The target was an SRPBCC family protein from Actinopolyspora.

Target sequence: MGHGSSEDQPPDGAGDGPWRKACRSFPAHGRARSVLGTTVGEVRSRVSVPCSPHTVWETATDWAGQQRWMLGTFVRVTGGDGQGPGSELMAFTGFGDIGVVDTMRITQWQPPVCCVVRHEGKLIRGSGGFTVVGDETGTGFEWWERFELPAVLLPLWWLLKPLVVWGLDRSLRRFRDRCVLVGRAEA

Starting minibinder sequence: GPVTEEQFDKIFEDIMRLKKEMKENGDDDELDVYIPGKKPSKSSYFIVIFVVLLFFLYGFFND

Modelled complex:
Amino acid sequence: MGHGSSEDQPPDGAGDGPWRKACRSFPAHGRARSVLGTTVGEVRSRVSVPCSPHTVWETATDWAGQQRWMLGTFVRVTGGDGQGPGSELMAFTGFGDIGVVDTMRITQWQPPVCCVVRHEGKLIRGSGGFTVVGDETGTGFEWWERFELPAVLLPLWWLLKPLVVWGLDRSLRRFRDRCVLVGRAEA
Amino acid sequence: GPVTEEQFDKIFEDIMRLKKEMKENGDDDELDVYIPGKKPSKSSYFIVIFVVLLFFLYGFFND
């Protein structure tokens, strides 16, 4: 049975056009309060893509193809079909053959608008996802992560966050270019 | 340098094998860090940080 809306707050933007739907995510207002020594590290990046929302969604949800645009990251479906809630994904981000393993489960799936995942590892935990907002002038693509971190690591997170944001911004520019390539192949 | 898709296919198979072996041995821990040839160990935030730093430094030099 469905739950009340107070558990998750969707990103709502007035004027985002007719594509926007209730896609539940955590708003980043004010300081997040730690529970039992845990706090939240948040990043967000957005890019405008001169392609249809369909092309953007297809490119974003081509998990095996993510390696073509996301810096240093490979993704595979490890449970289900990768196209709905309950599906499991594994991402590997590394250099050489050493890296971190990010285990995820899809928790929201609303094509072509939003995908939300839960990071279920011990080291990488939290929520993440992306939204696609289309109108007649173009398509916005927003990627967000909300990591649950031990509070003792918060100063280090603040030190590294600008670098993480820069990498994410760069990945999203590559995503835009990939979408353009995909869109041309479909025409 | 950067991992190729062929190298990743091998890494992925190794990760899946290690996860299966951990379950069969009654080890309920998650595999959060992969190092070739090493047994799964308790995860370390410092390893995650070093991998992320190395990756972004590589991106800076190649941008």

All structures and binding outcomes described here were computed predictions, not laboratory measurements.

Following the binder edits Glu5 to Asp, Ile11 to Leu and Tyr34 to Ile, the first variant was predicted to bind far more weakly than the starting design, which remained the parent sequence. Glu5 had hydrogen-bonded to target Gln67 and formed a salt bridge with target Arg76, while Ile11 and Tyr34 had both rested on target Phe92. The variant could not be placed reliably, so a shorter reach to the arginine and poorer packing on the phenylalanine were only possible explanations.

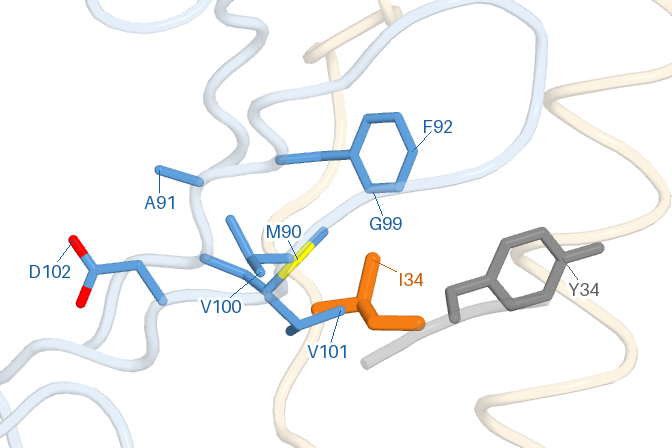
Tyr34 to Ile is overlaid on the parent's pose near target Phe92, Gly99 and Val101, with the old side chain gray, the new one orange and target residues blue. Throughout, dashed lines are the polar contacts of just the one model drawn; the text goes by what most predictions agree on, which may be fewer bonds.

When Phe60 to Val was introduced, the predicted verdict for binding was essentially no change, and the parent sequence was kept. The phenylalanine had lain against target Trp166, whereas valine found no lasting partner. That aromatic contact apparently contributed little.

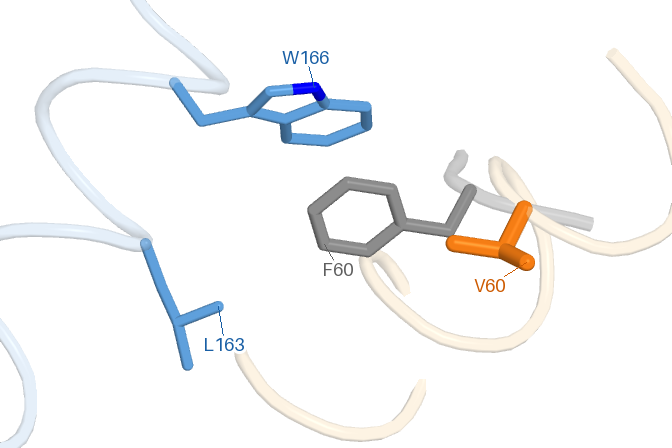
Phe60 to Val is shown beside target Leu163 and Trp166.

With Gly59 to Tyr, binding was expected to be better, and this variant became the parent sequence. Glycine, in the binder's second helix, had made no stable contact, but tyrosine reached target Leu71 and Trp166. Its ring probably covered hydrophobic surface left bare before, and replacing glycine may also have steadied the helix.

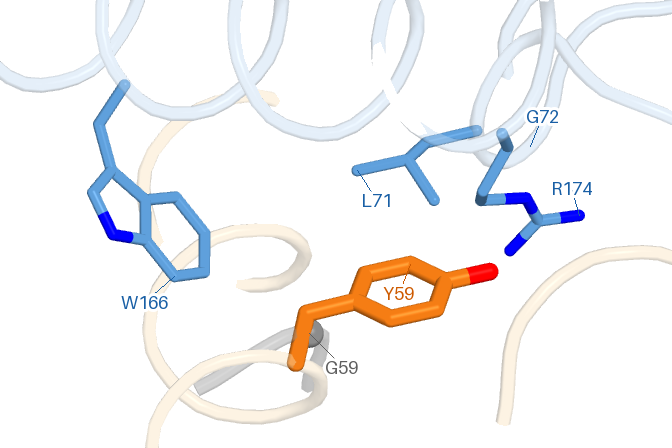
Gly59 to Tyr is shown with target Leu71, Gly72, Trp166 and Arg174.

By the model's reckoning, the Asp32 to Ile variant was a weaker binder than the parent sequence, and it was dropped. In the loop between the binder's helices, isoleucine preserved the backbone hydrogen bond to target Val101 and the packing on target Leu123. It lacked aspartate's hydrogen bond to the backbone of target Lys122, suggesting that this site needed a polar group.

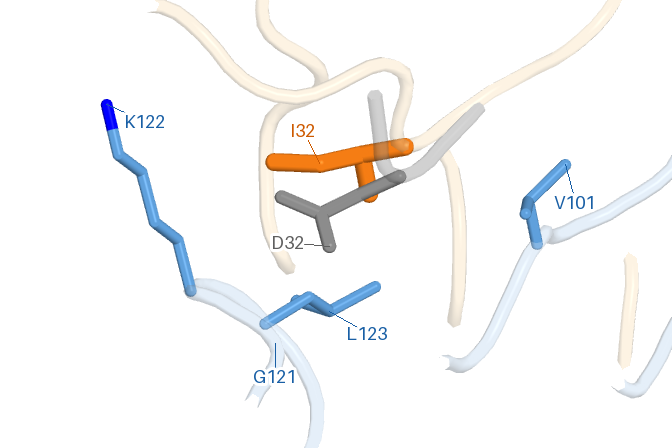
Asp32 to Ile is shown near target Val101, Lys122 and Leu123.

Following Gln7 to Lys and Phe12 to Thr in the first helix, the binder was predicted to bind more weakly, and neither edit was kept. Position 7 exchanged a hydrogen bond with target Asp97 for a salt bridge. Phe12 had spanned target Arg76, Thr78 and Met90, but threonine reached only the methionine. The lost coverage may have outweighed the new charge pair, though neither edit was tested alone.

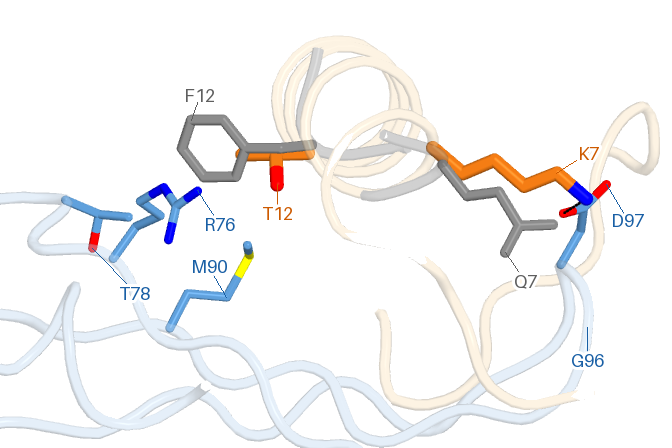
Phe12 to Thr and Gln7 to Lys are shown with target Arg76, Thr78, Met90 and Asp97.

When Ile15 to Thr, Phe56 to Tyr and Tyr58 to Met were introduced, the computed verdict was severe impairment, and the parent sequence stood. Ile15 had touched target Phe92, Phe56 had met target Leu163 and Trp166, and Tyr58 had leaned on target Phe95. Adding hydroxyl groups at hydrophobic contacts could have been costly, but no trustworthy complex emerged to show the cause.

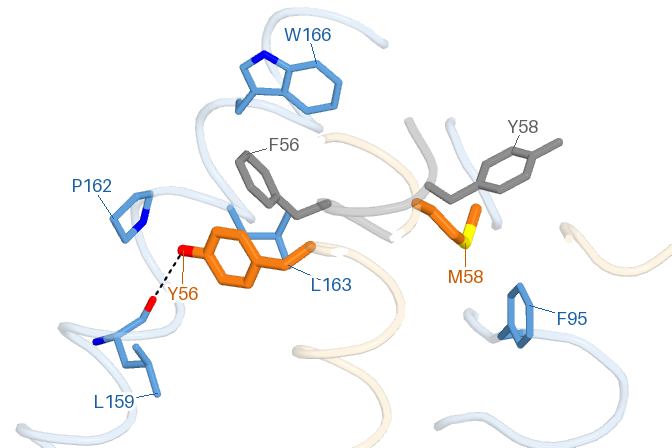
Phe56 to Tyr and Tyr58 to Met are shown near target Phe95, Leu163 and Trp166.

With Val3 to Pro and Tyr59 to His, binding was expected to be better, and both edits were carried forward. Histidine kept tyrosine's contacts with target Leu71 and Trp166. Proline retained only target Phe74 from valine's wider set of partners, giving up a backbone hydrogen bond to target Gly94. Elsewhere, binder Glu5 gained a salt bridge with target Arg76. Proline may have stiffened the binder's N-terminal loop, but the contacts alone did not explain the gain.

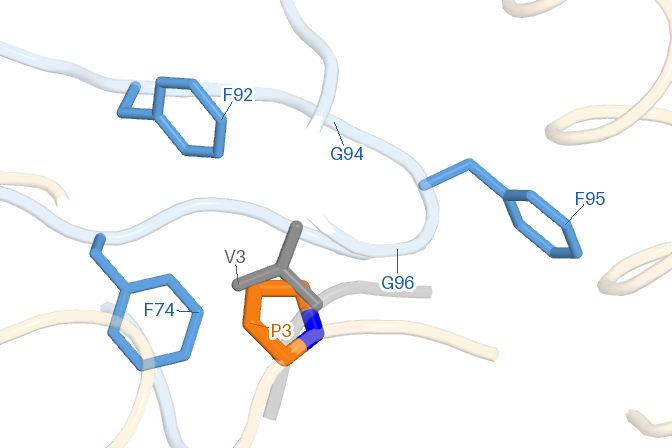
Val3 to Pro is shown with target Phe74, Phe92, Gly94 and Phe95.

The model judged the variant with Gly1 to Met and His59 to Tyr a weaker binder than the parent sequence, so it was set aside. Methionine kept the backbone hydrogen bond to target Gly96 and added nothing. Tyrosine held on to target Leu71 and Trp166 and gained a hydrogen bond to the backbone of target Gly72. Neither change looked harmful locally, although binder Val51 lost its packing on target Phe95 and Ile98.

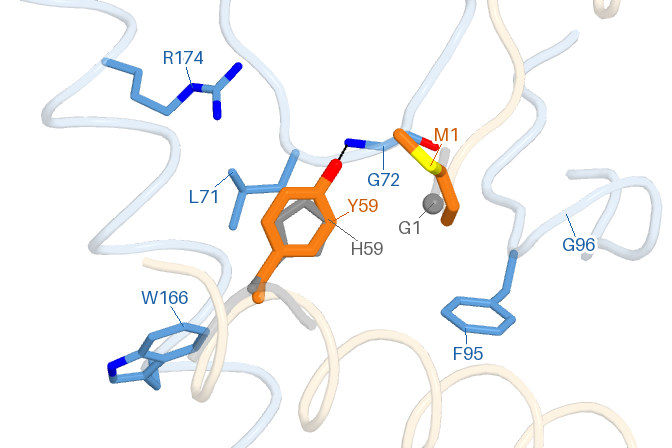
His59 to Tyr and Gly1 to Met are shown with target Leu71, Gly72, Gly96 and Trp166.

Following Glu30 to Pro, the binder was predicted to bind about as strongly as before, and the edit was not adopted. This loop position stayed against target Gly121 and now also touched target Lys122, while binder Asp29 stopped packing on that lysine. The exchange appeared roughly even.

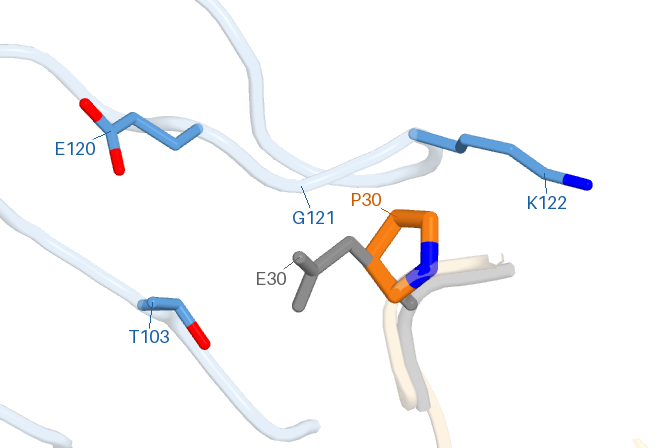
Glu30 to Pro is shown beside target Glu120, Gly121 and Lys122.

When Ile11 to Phe and Tyr34 to Leu were introduced, the prediction was a large impairment, and the variant was discarded. Both original residues had packed against target Phe92 and Asp97, and the backbone of Tyr34 had paired with target Gly99. Enlarging one side chain while shrinking the other may have spoiled their shared fit, but the variant's placement was too uncertain to tell.

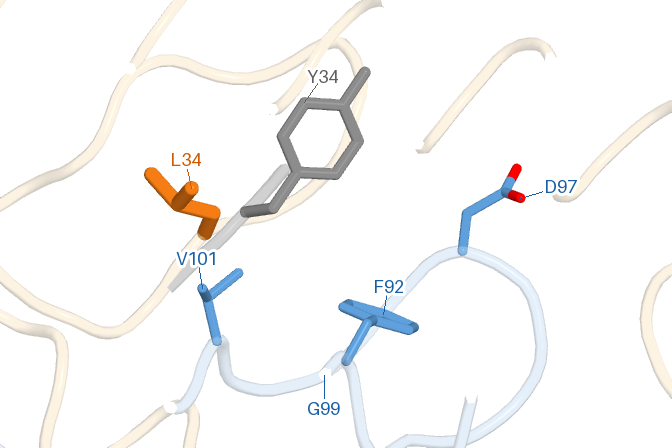
Tyr34 to Leu is shown near target Phe92, Asp97 and Gly99.

With Val51 to Ala, binding was expected to be comparable, and the parent sequence was unchanged. In the second helix, the smaller side chain still touched target Ile98 but no longer reached target Phe95. Valine's extra bulk seemed dispensable.

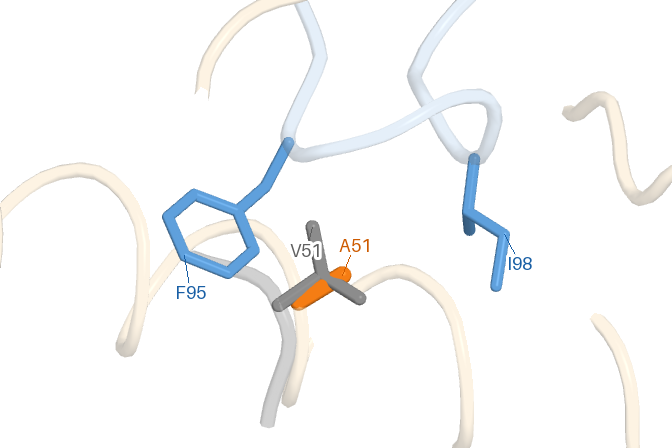
Val51 to Ala is shown with target Phe95 and Ile98.

By the model's reckoning, the variant with Asp29 to Gly and Phe56 to Ala bound more weakly than the parent sequence, and it went no further. Glycine gave up the salt bridge to target Lys122. Alanine stayed on target Leu163 but fell short of target Trp166, which also lost its contact with binder Phe60. Either the missing charge or the thinner hydrophobic packing could have been responsible.

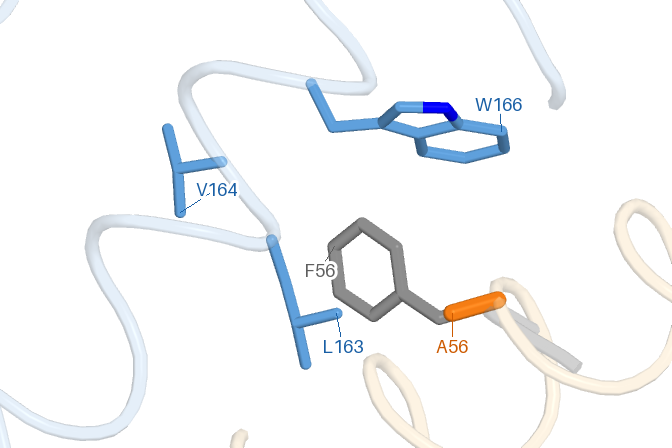
Phe56 to Ala is shown beside target Leu163, Val164 and Trp166.

Following Asp29 to Glu, Asp32 to Gly and Val51 to Ala, predicted binding was weaker, and the parent sequence was retained. Glutamate preserved the salt bridge to target Lys122, and the alanine edit had been neutral alone. Suspicion therefore fell on Gly32, which still paired with target Val101 but lost aspartate's packing and hydrogen bonds at target Lys122 and Leu123.

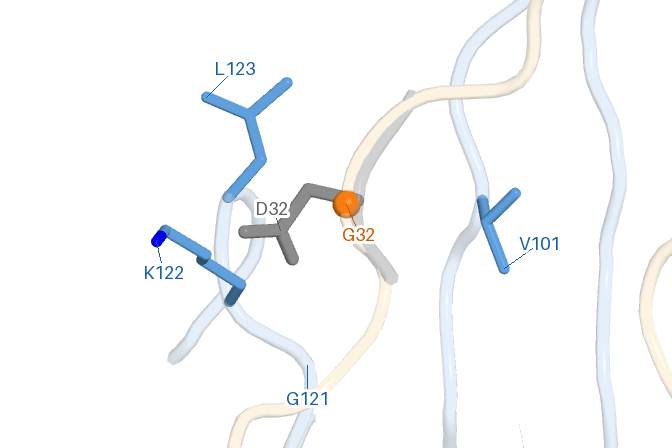
Asp32 to Gly is shown near target Val101, Lys122 and Leu123.

When Phe8 to Gln, Phe55 to Thr and Phe56 to Ile were introduced, the computed verdict was little or no change, and none was kept. Glutamine lost packing on target Met90 and Phe92 but hydrogen-bonded to target Gln67 and Arg76. Threonine traded contacts with target Leu71, Gly72 and Thr93 for a hydrogen bond to the backbone of target Gly94. Isoleucine still covered target Leu163 and Trp166 and added target Val164. These new interactions plausibly made up for the missing rings.

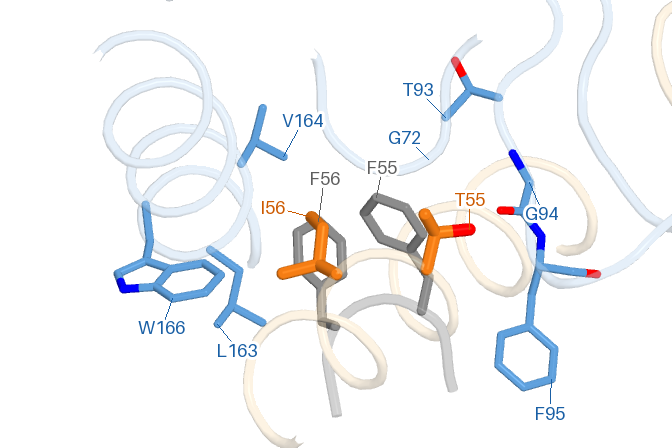
Phe55 to Thr and Phe56 to Ile are shown with target Gly94, Leu163, Val164 and Trp166.

With Glu30 to Asp and Phe55 to Ala, binding was expected to be poorer, and the variant was dropped. Aspartate remained on target Gly121 and added a hydrogen bond to the backbone of target Lys122. Alanine touched target Phe95 instead of target Leu71, Gly72 and Thr93. Unlike the earlier threonine, it offered no hydrogen bond in return for the lost packing, which may explain the decline.

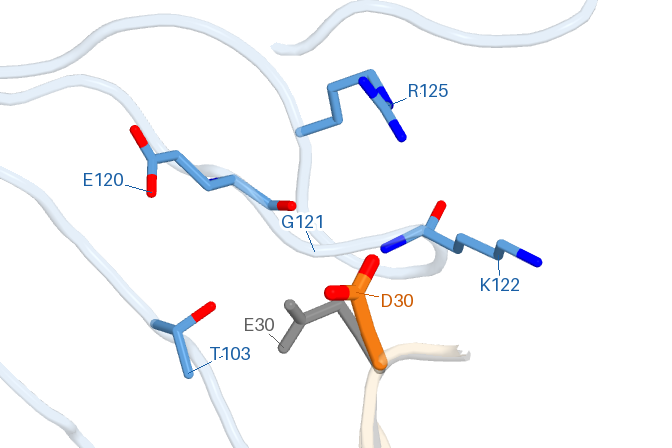
Glu30 to Asp is shown near target Gly121, Lys122 and Arg125.

The model rated the variant with Thr4 to Val and Ile15 to Lys a far weaker binder than the parent sequence, which stayed in place. Thr4 had only grazed target Phe74, whereas Ile15 had sat against target Met90 and Phe92. No dependable arrangement was found for the variant, but placing a charge on that hydrophobic patch seemed the likelier cause.

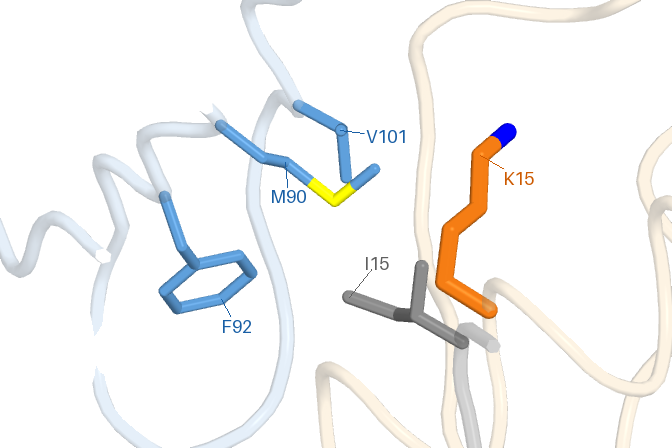
Ile15 to Lys is shown with target Met90, Phe92 and Val101.

Following Pro2 to Gly, Phe8 to Ala and Phe55 to Arg, the binder was predicted to bind more weakly, and the edits were left behind. Pro2 had had little contact to lose. Alanine kept target Phe74 but lost target Arg76, Met90 and Phe92, without the hydrogen bonds glutamine had supplied. Arginine left the patch around target Leu71 to contact target Phe95 and the backbone of target Gly94. Lost packing at either position could have contributed.

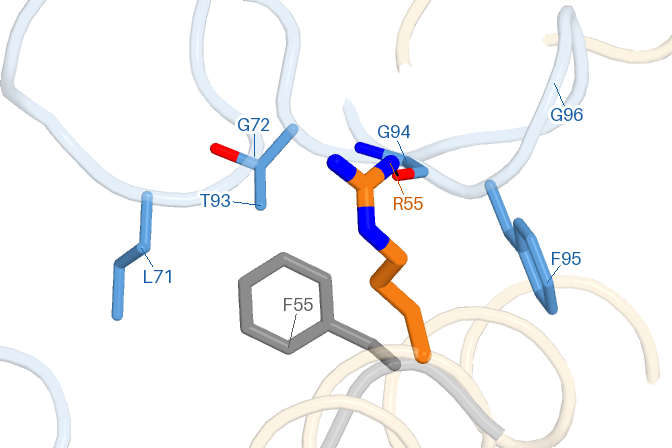
Phe55 to Arg is shown near target Leu71, Gly72, Gly94 and Phe95.

When Val51 to Ala, Phe55 to Met and His59 to Tyr were introduced, the predicted verdict was improvement, and all three were kept. Alanine again held target Ile98 and released target Phe95. Methionine kept target Leu71 and Gly72 and exchanged target Thr93 for target Gly94 and Phe95. Tyrosine stayed on target Leu71, left target Trp166 and hydrogen-bonded to the backbone of target Gly72. The flexible methionine may have used room freed by alanine, but no single edit could be credited.

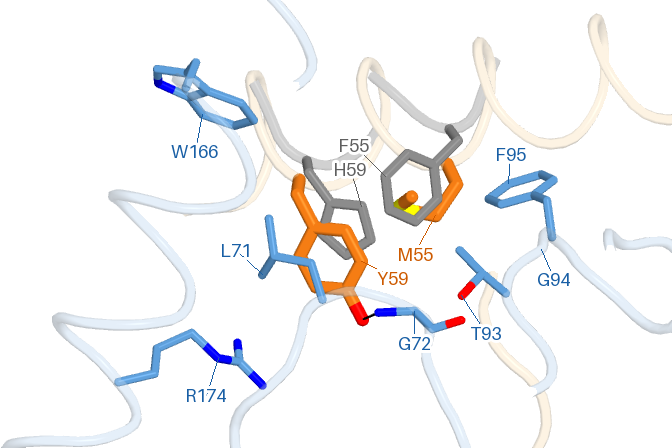
Phe55 to Met and His59 to Tyr are shown with target Leu71, Gly72, Gly94 and Phe95.

That variant was the best overall and was predicted to bind far better than the starting design. It differed from the start by Val3 to Pro, Val51 to Ala, Phe55 to Met and Gly59 to Tyr.

Final sequence: GPPTEEQFDKIFEDIMRLKKEMKENGDDDELDVYIPGKKPSKSSYFIVIFAVLLMFLYYFFND

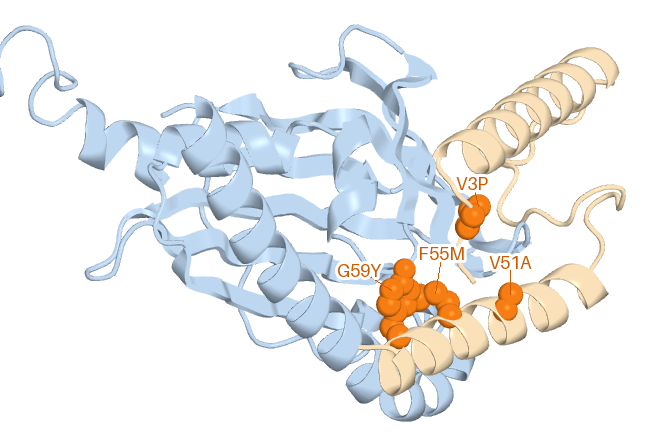
The final complex is shown with the target pale blue, the binder pale orange and side chains that differ from the start as orange spheres.

Overall, the predictions favored hydrophobic cover for the target strands bearing Phe74, Met90 and Phe92, supplied by binder Pro3, Phe8, Ile11, Phe12, Ile15 and Tyr34, although hydrogen-bonding glutamine was tolerated at position 8 in one combination. In the binder's central loop, they favored backbone pairing with target Gly99 and Val101, aspartate at position 32 to bond with the backbone of target Lys122 and Leu123, and possibly an acid at position 29. In the second helix, they favored an aromatic residue at position 59 against target Leu71, methionine at 55 combined with alanine at 51, and a sizeable hydrophobic residue at 56 against target Leu163 and Trp166. Binder positions 30, 51 and 60 each tolerated a lone edit.

The predictions disfavored replacing binder Asp32. On the evidence of combined edits only, they also disfavored a polar or charged residue at binder position 15, changing positions 11 and 34 together, shrinking position 12, and cutting positions 8, 55 or 56 back to alanine.